The target was the bacterial small ribosomal subunit protein bS20.

Target sequence: MPNIRSAEKQLRASRRKAERNKAAISRIKTETKKFLMYLNAKDVNSAKTQISLVSSLLDKAAKKNIIHSNTASRKKSRLMKKLSLVESQSSATQA

Starting nanobody, numbered sequentially along the chain: DVQLQESGGGLVQAGGSLRLSCAASGSLSSFRLVGWWRQAPGKEREFVARINSAGSIFLADSVKGRFTISIDSAENTLALQMNRLKPEDTAVYYCFAIDDDFYWGQGTQVTVSS

In silico complex, binder last:
């Protein structure tokens, strides 16, 4: 009978971990959408600040094994390419 | 929990003008960025115009010289003045705002007939 309380404690811990992982993924998604909106609105300074936040969240999630490190690296690379494209377009527009 | 509500859409002949308004439940000056997007039927959303927290204005190339964006601080409304409208300006126009989250209005239909 003593194993019932230990199993319940482990189940609660597993549920808390799952909720934290889901929250981390949801935040990455939200902050990435903000980055994309800053890019589309041509607010390059806000986009630069936002990509640093998204990169940090991706790195933290990879360290916690919430996402694979390859997934984090690939997403960061894709977001940086989008930023570089917009920066190039902004320079051409001003010329 | 910000709510955005657009108004001023309608049917207008080419060459005409419309003024869109967006009322916000929170202070518009507190957002990092406020602005307008549009979506024509069967097309992706398209950026139109924005004002950031520094007061910097940016308009898409397709609307420069025809559209003006402004904030009325007294009324706490975001406005889009649309002049010399063309049929290709036909779309649902969305107000948007960004701070710690991002918010969209429900949209207002603008139809420009030739």
């Amino acid at each position: 009978m003593p194993n019932i309380r230990s199993a319940e404690k482990q189940l609660r811990a597993s549920r808390r971990k799952a909720e934290r992982n889901k929250a981390a993924i949801s935040r990455i998604k939200t902050e990435t959408k903000k980055f994309l909106m800053y890019l589309n609105a041509k607010d390059v300074n806000s986009a630069k600040t936002q990509i640093s936040l998204v990169s940090s969240l991706l790195d933290k999630a990879a360290k916690k094994n919430i996402i694979h490190s390859n997934t984090a690296s690939r997403k960061k690379s894709r977001l940086m390419k989008k930023l570089s494209l917009v920066e190039s377009q902004s320079s051409a527009t001003q010329a | 929990d910000v709510q955005l509500q657009e108004s001023g859409g309608g049917l207008v002949q080419a060459g005409g003008s419309l003024r869109l308004s967006c009322a916000a439940s929170g202070s518009l000056s507190s957002f990092r960025l406020v602005g307008w997007w549009r979506q024509a039927p069967g097309k992706e959303r398209e950026f139109v115009a924005r004002i950031n927290s520094a007061g910097s204005i940016f308009l898409a190339d397709s609307v420069k010289g025809r559209f003006t964006i402004s904030i009325d601080s007294a009324e706490n409304t975001l406005a889009l003045q649309m002049n010399r409208l063309k049929p290709e300006d036909t779309a649902v126009y969305y107000c948007f705002a960004i701070d710690d989250d991002f918010y969209w209005g429900q949209g207002t239909q603008v139809t420009v007939s030739s």

All structures and effects on binding below were computed from a model of the interface, and none was measured.

## Mutant 1: R50D

The R50D mutant was compared with the starting design, and its predicted binding was worse. The mutation reversed a charge in the binder's CDR2. Neither version could be placed reliably on the target, so no contact explained the drop.

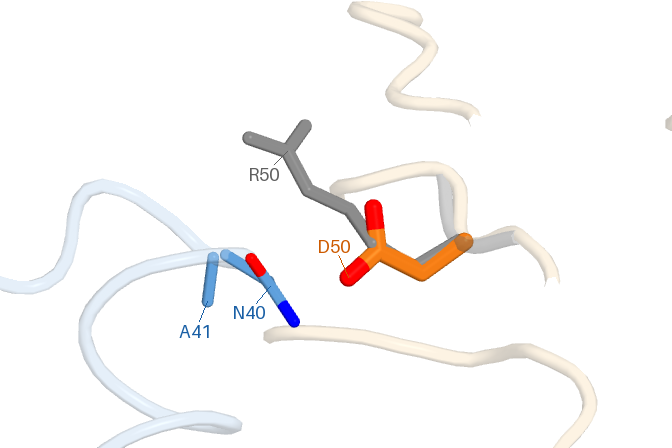
R50D near target N40 and A41, with the old binder laid onto the new pose (old side chain gray, new orange, target residues blue). These views use one predicted model apiece and draw its polar contacts as dashes; the discussion ignores those that don't recur across predictions.

## Mutant 2: L33H

With L33H in CDR1, predicted binding fell. A polar ring replaced a hydrophobic side chain, but the binder's position was uncertain both before and after, leaving the cause unknown.

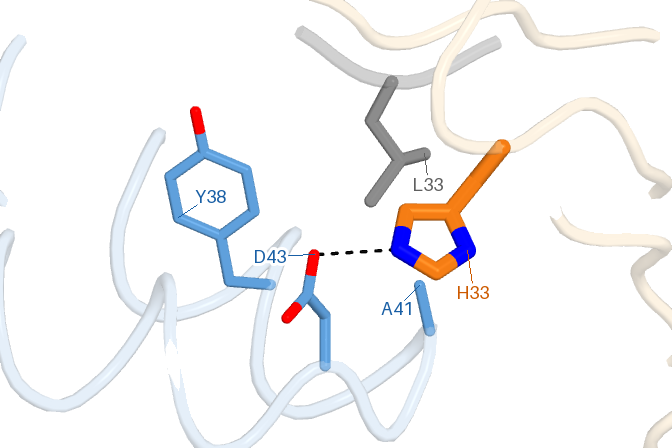
L33H with target Y38, A41 and D43.

## Mutant 3: F58Y

The F58Y mutant was predicted to bind about as tightly as the starting design. Adding a hydroxyl to this CDR2 ring left the binding mode unresolved, and the starting sequence remained the working design.

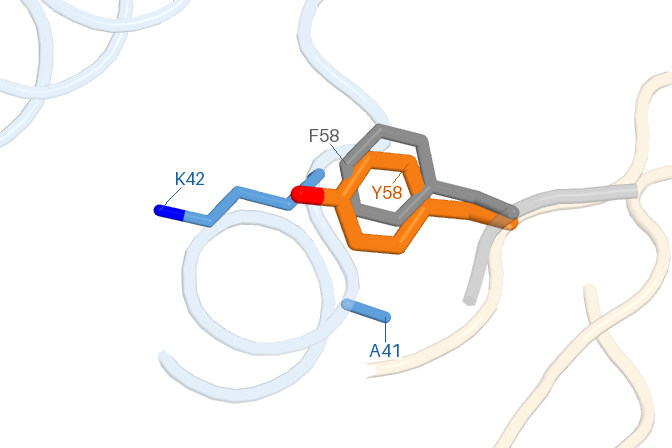
F58Y with target A41 and K42.

## Mutant 4: F102I

F102I, in CDR3, was predicted to leave the binder far better able to bind. The complex now took on a defined arrangement, with binder I102 lying against target K33, K34 and M37. Methionine and the hydrocarbon stems of lysines offer a greasy surface on this helix, which a branched aliphatic side chain may have fitted better than a flat ring. This became the working design.

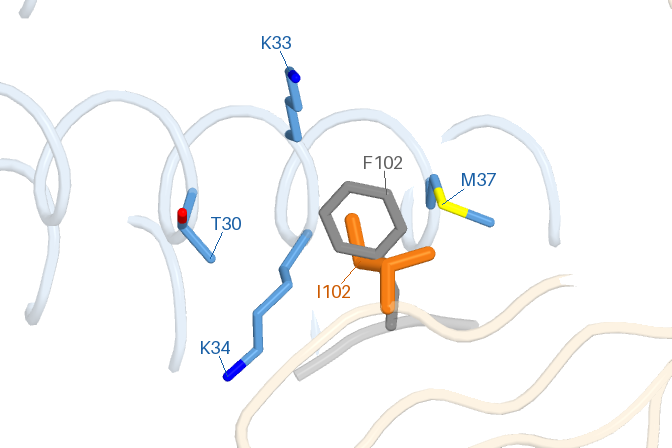
F102I with target T30, K33, K34 and M37.

## Mutant 5: L33N

With L33N, the modelled binder bound far more weakly than the working design. Its CDR1 leucine had rested against target Y38 and D43, and with asparagine the complex lost its defined arrangement. A small polar amide was probably a poor substitute for leucine beside the tyrosine ring.

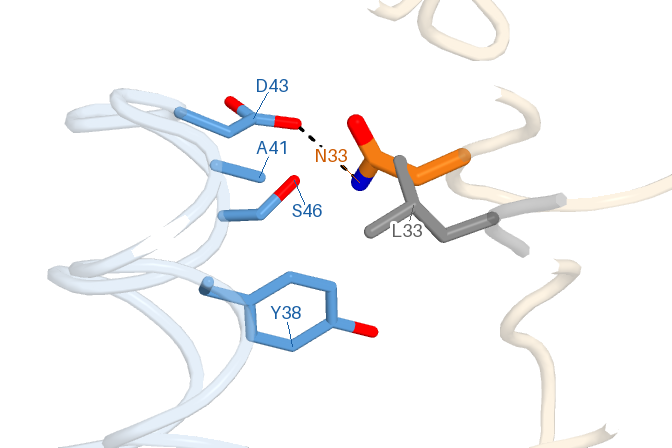
L33N with target Y38, A41, D43 and S46.

## Mutant 6: F58L and I102F

The model suggested that F58L and I102F together greatly loosened binding. Binder F58 had leaned on target K42, and I102 on target K33, K34 and M37; the mutant had no dependable placement. Undoing the earlier gain at 102 was a likely cause, but this pair could not separate the two effects.

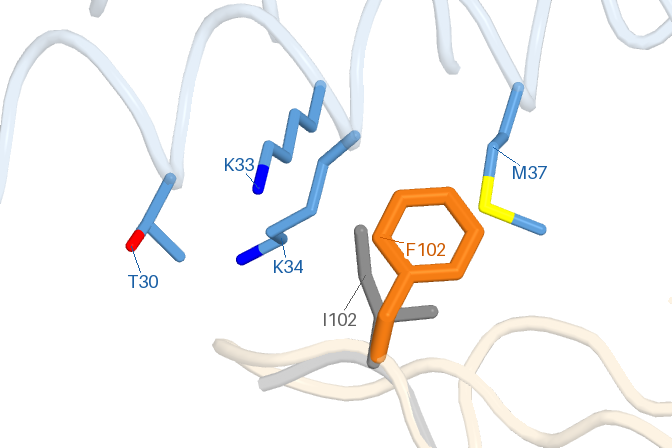
I102F with target T30, K33, K34 and M37, the mutant laid onto the earlier design's pose.

## Mutant 7: R50H and I102V

The mutant carrying R50H and I102V was judged far worse in predicted binding, and its position became uncertain. Binder R50 had touched target A41 and hydrogen-bonded to the backbone of A41 and K42. Histidine shortened that reach, while valine removed a carbon from the side chain facing target K33, K34 and M37. Either could have been responsible.

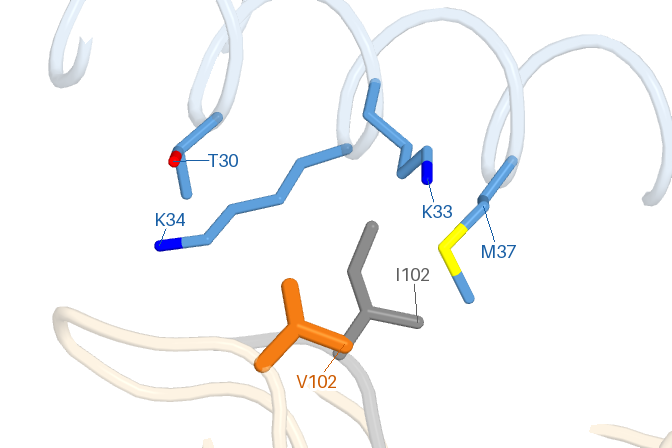
I102V with target T30, K33, K34 and M37.

## Mutant 8: R50K

With R50K alone, predicted binding fell sharply, and the binder no longer settled in one place. Lysine kept the positive charge, so charge was apparently not enough. The backbone of target A41 and K42 probably needed the reach and multiple hydrogen-bond donors of arginine, which aspartate and histidine also lacked.

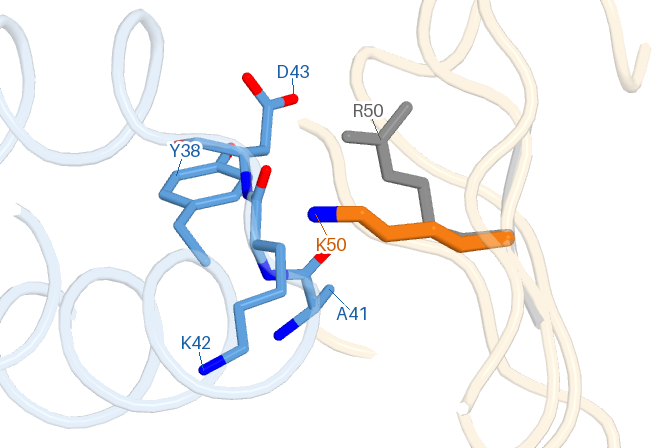
R50K with target Y38, A41, K42 and D43, the mutant laid onto the earlier design's pose.

## Mutant 9: F58L

The F58L mutant was predicted to bind far less tightly than the working design. Even with I102 intact, removing the binder ring that lay against target K42 left the complex unresolved. An aromatic face can support a lysine's stem and attract its charge, which leucine presumably could not match.

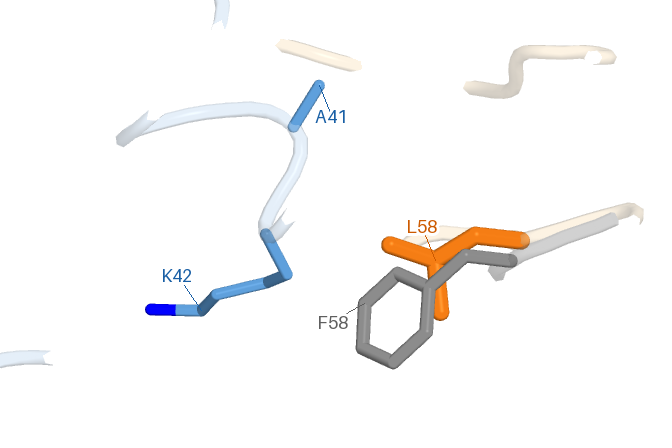
F58L with target A41 and K42.

## Mutant 10: R32K and D100G

R32K in CDR1 and D100G in CDR3 were predicted to leave the binder much less able to bind. Binder R32 had lain against target Y38, which lysine only grazed. Binder D100 had just brushed target T30 and K34; glycine formed a backbone hydrogen bond to K34, but the one from binder D99 disappeared. Weaker contact with the tyrosine or a shifted loop may have mattered, though neither mutation was tested alone.

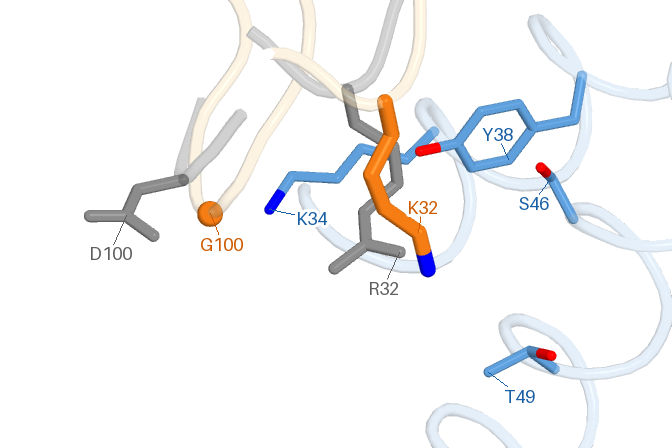
R32K and D100G with target K34, Y38, S46 and T49.

## Mutant 11: I102D

With I102D, the modelled binder bound far worse and could not be positioned with confidence. An acid might seem suited to target K33 and K34, but isoleucine had been nestling against those residues and M37. The loss suggested that this spot needed nonpolar contact more than an opposite charge.

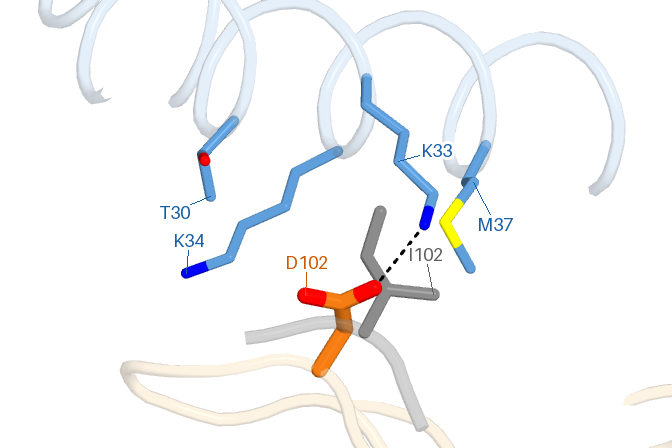
I102D with target T30, K33, K34 and M37.

## Mutant 12: F58Y and D99G

The model suggested that F58Y in CDR2 and D99G in CDR3 together tightened binding. Binder Y58 kept the aromatic contact with target K42, and G99 kept the backbone hydrogen bond to target K34, which needed no side chain. Elsewhere, binder R32 gained contact with target S46, and binder N52 hydrogen-bonded to target D43, suggesting a small adjustment in fit.

F58Y had been tested alone only on the unplaced starting design, so neither mutation could take the credit. Both entered the working design.

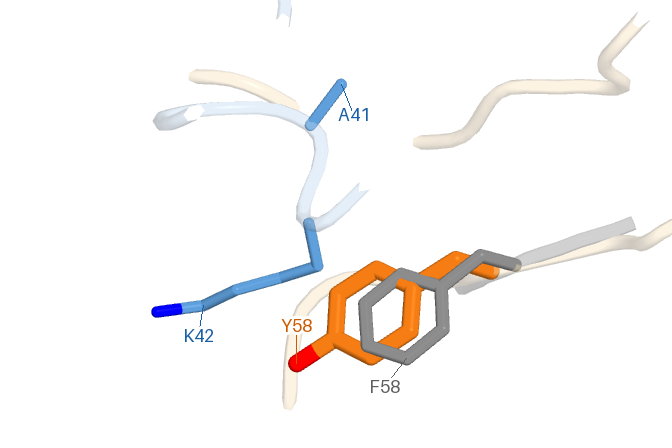
F58Y with target A41 and K42.

## Mutant 13: L28I

The L28I mutant was judged about equivalent to the working design in predicted binding. Neither side chain at this CDR1 position made lasting contact with the target, consistent with the lack of effect. L28 was kept.

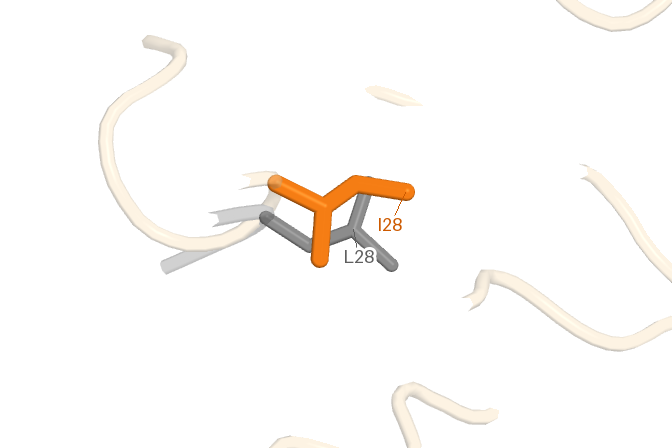
L28I, with no target residue close enough to be drawn.

## Mutant 14: I98F

With I98F in CDR3, predicted binding dropped steeply. Phenylalanine touched target K34, M37 and Y38 just as isoleucine had, but its neighbors changed. Binder G99 and I102 lost their hold on target K34, while binder R32 left target S46 and came near the like charge of K34.

New contacts, a hydrogen bond from binder R32 to target Y38 and binder F47 against target K42, did not compensate. The larger ring probably disturbed the fit along the helix.

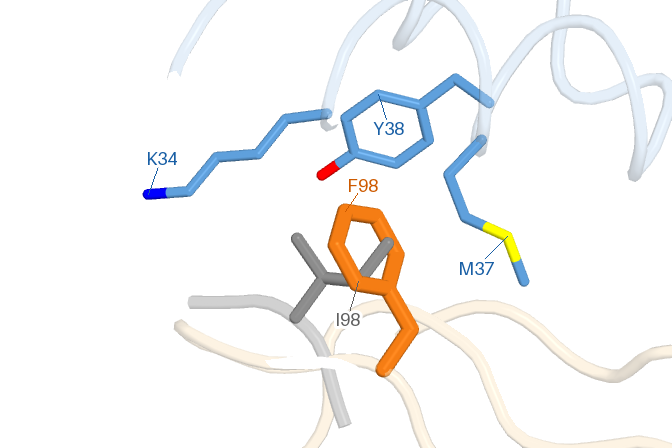
I98F with target K34, M37 and Y38.

## Mutant 15: F96V

The F96V mutant was predicted to bind more tightly than the working design. At the base of CDR3, F96 had pressed against target M37, which valine scarcely reached. Binder framework residue W37, however, gained contact with target M37 and A41, and its contact with target N40 became a hydrogen bond. The smaller side chain apparently made room for the tryptophan, and F96V was carried forward.

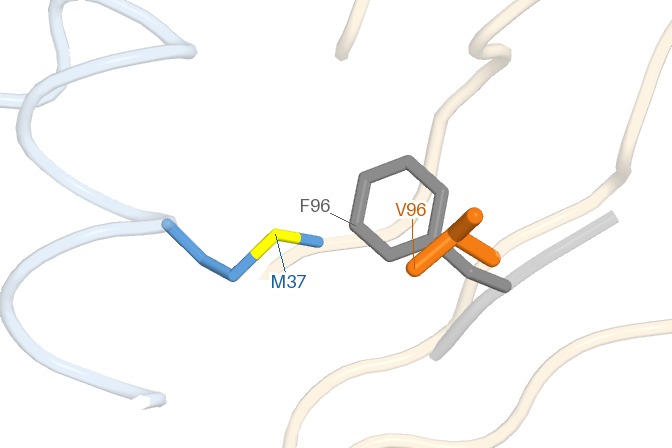
F96V with target M37.

## Mutant 16: I98F with V96 present

On this new working design, I98F was predicted to leave the binder less able to bind. The ring retained target M37 and Y38 but lost the contact isoleucine made with K34. The penalty was milder than before, yet both backgrounds suggested that isoleucine fitted this helix better.

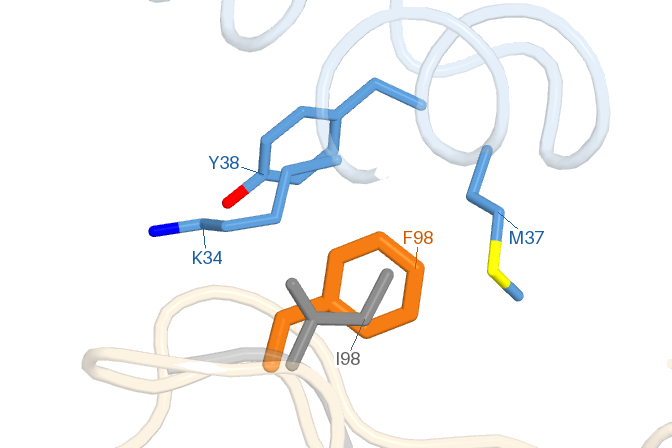
I98F in the V96 background, with target K34, M37 and Y38.

## Mutant 17: L33G

With L33G, the modelled binder bound far more weakly. Glycine gave up leucine's contacts with target Y38 and D43. Binder R32 also lost its contact and hydrogen bond with target S46, and binder W37 lost target A41.

Binder R50 now touched target Y38 and formed a salt bridge with D43, to which binder Y58 also hydrogen-bonded. These additions evidently could not replace the leucine and the contacts lost around it.

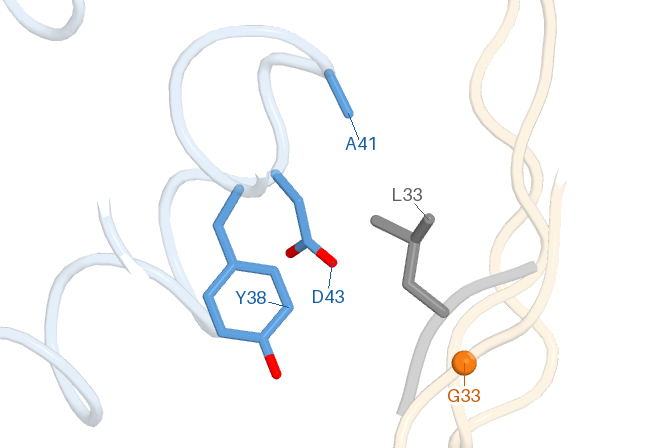
L33G with target Y38, A41 and D43.

## Mutant 18: D101N

The model suggested that D101N, in CDR3, left binding essentially unchanged. Aspartate had only skimmed target T30 and K34, and asparagine skimmed only T30. The charge seemed to contribute little at this edge of the interface, and D101 was kept.

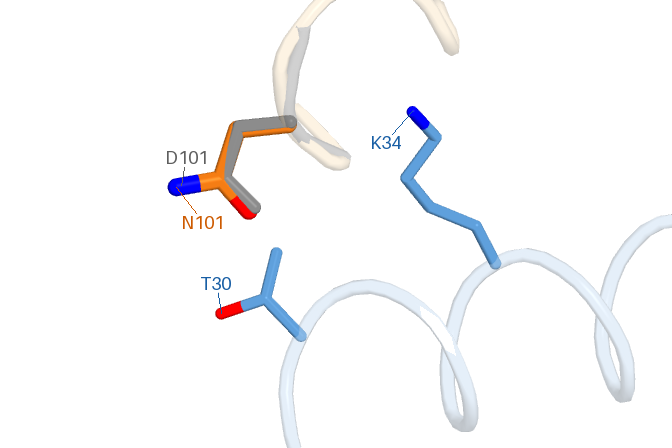
D101N with target T30 and K34.

## Mutant 19: L33F

The L33F mutant was judged worse than the working design in predicted binding. The CDR1 ring still met target Y38 but touched A41 in place of D43. Since histidine, asparagine and glycine had also fallen short, the position seemed to need leucine's size and shape as well as its hydrophobicity.

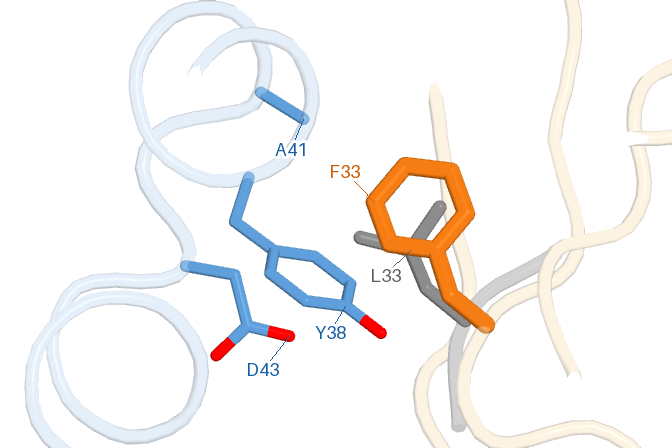
L33F with target Y38, A41 and D43.

## The best design and what the target wanted

The best design carried F58Y, F96V, D99G and F102I. It had a confidently modelled interface and was predicted to bind far better than the start.

Final sequence: DVQLQESGGGLVQAGGSLRLSCAASGSLSSFRLVGWWRQAPGKEREFVARINSAGSIYLADSVKGRFTISIDSAENTLALQMNRLKPEDTAVYYCVAIGDDIYWGQGTQVTVSS

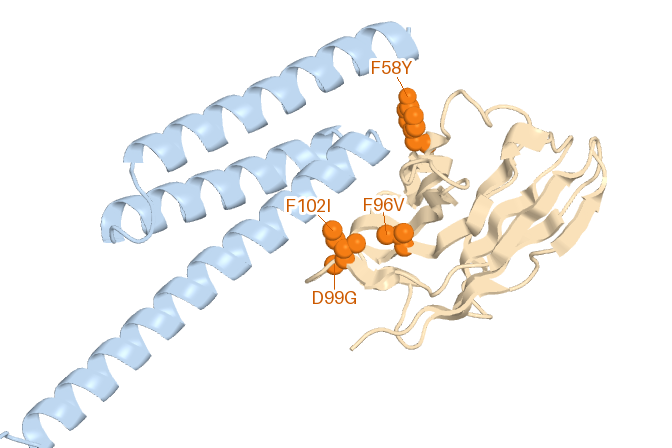
The whole final complex, with the target pale blue, the binder pale orange and side chains that differ from the start as orange spheres.

Along the target helix bearing K33, K34, M37 and Y38, the predictions favored branched aliphatic side chains at binder 98 and 102, with isoleucine best among those tried. They favored a small valine at 96, where binder W37 could then join W104 on target M37 and hydrogen-bond to N40. Binder G99 held target K34 through its backbone.

Around the target's K42–D43 loop, they favored arginine at binder 50 for the backbone of A41 and K42, an aromatic ring at 58 against K42, and leucine at 33 against Y38 and D43. Binder R32 on target Y38 and S46, F47 on N40 and A41, and N52 on D43 completed the interface, though none was varied alone. Binder positions 28 and 101 tolerated conservative changes.

The predictions argued against phenylalanine at binder 33, 96, 98 or 102, polar residues or glycine at 33, lysine at 50, leucine at 58, and an acid at 102 despite the target's nearby lysines.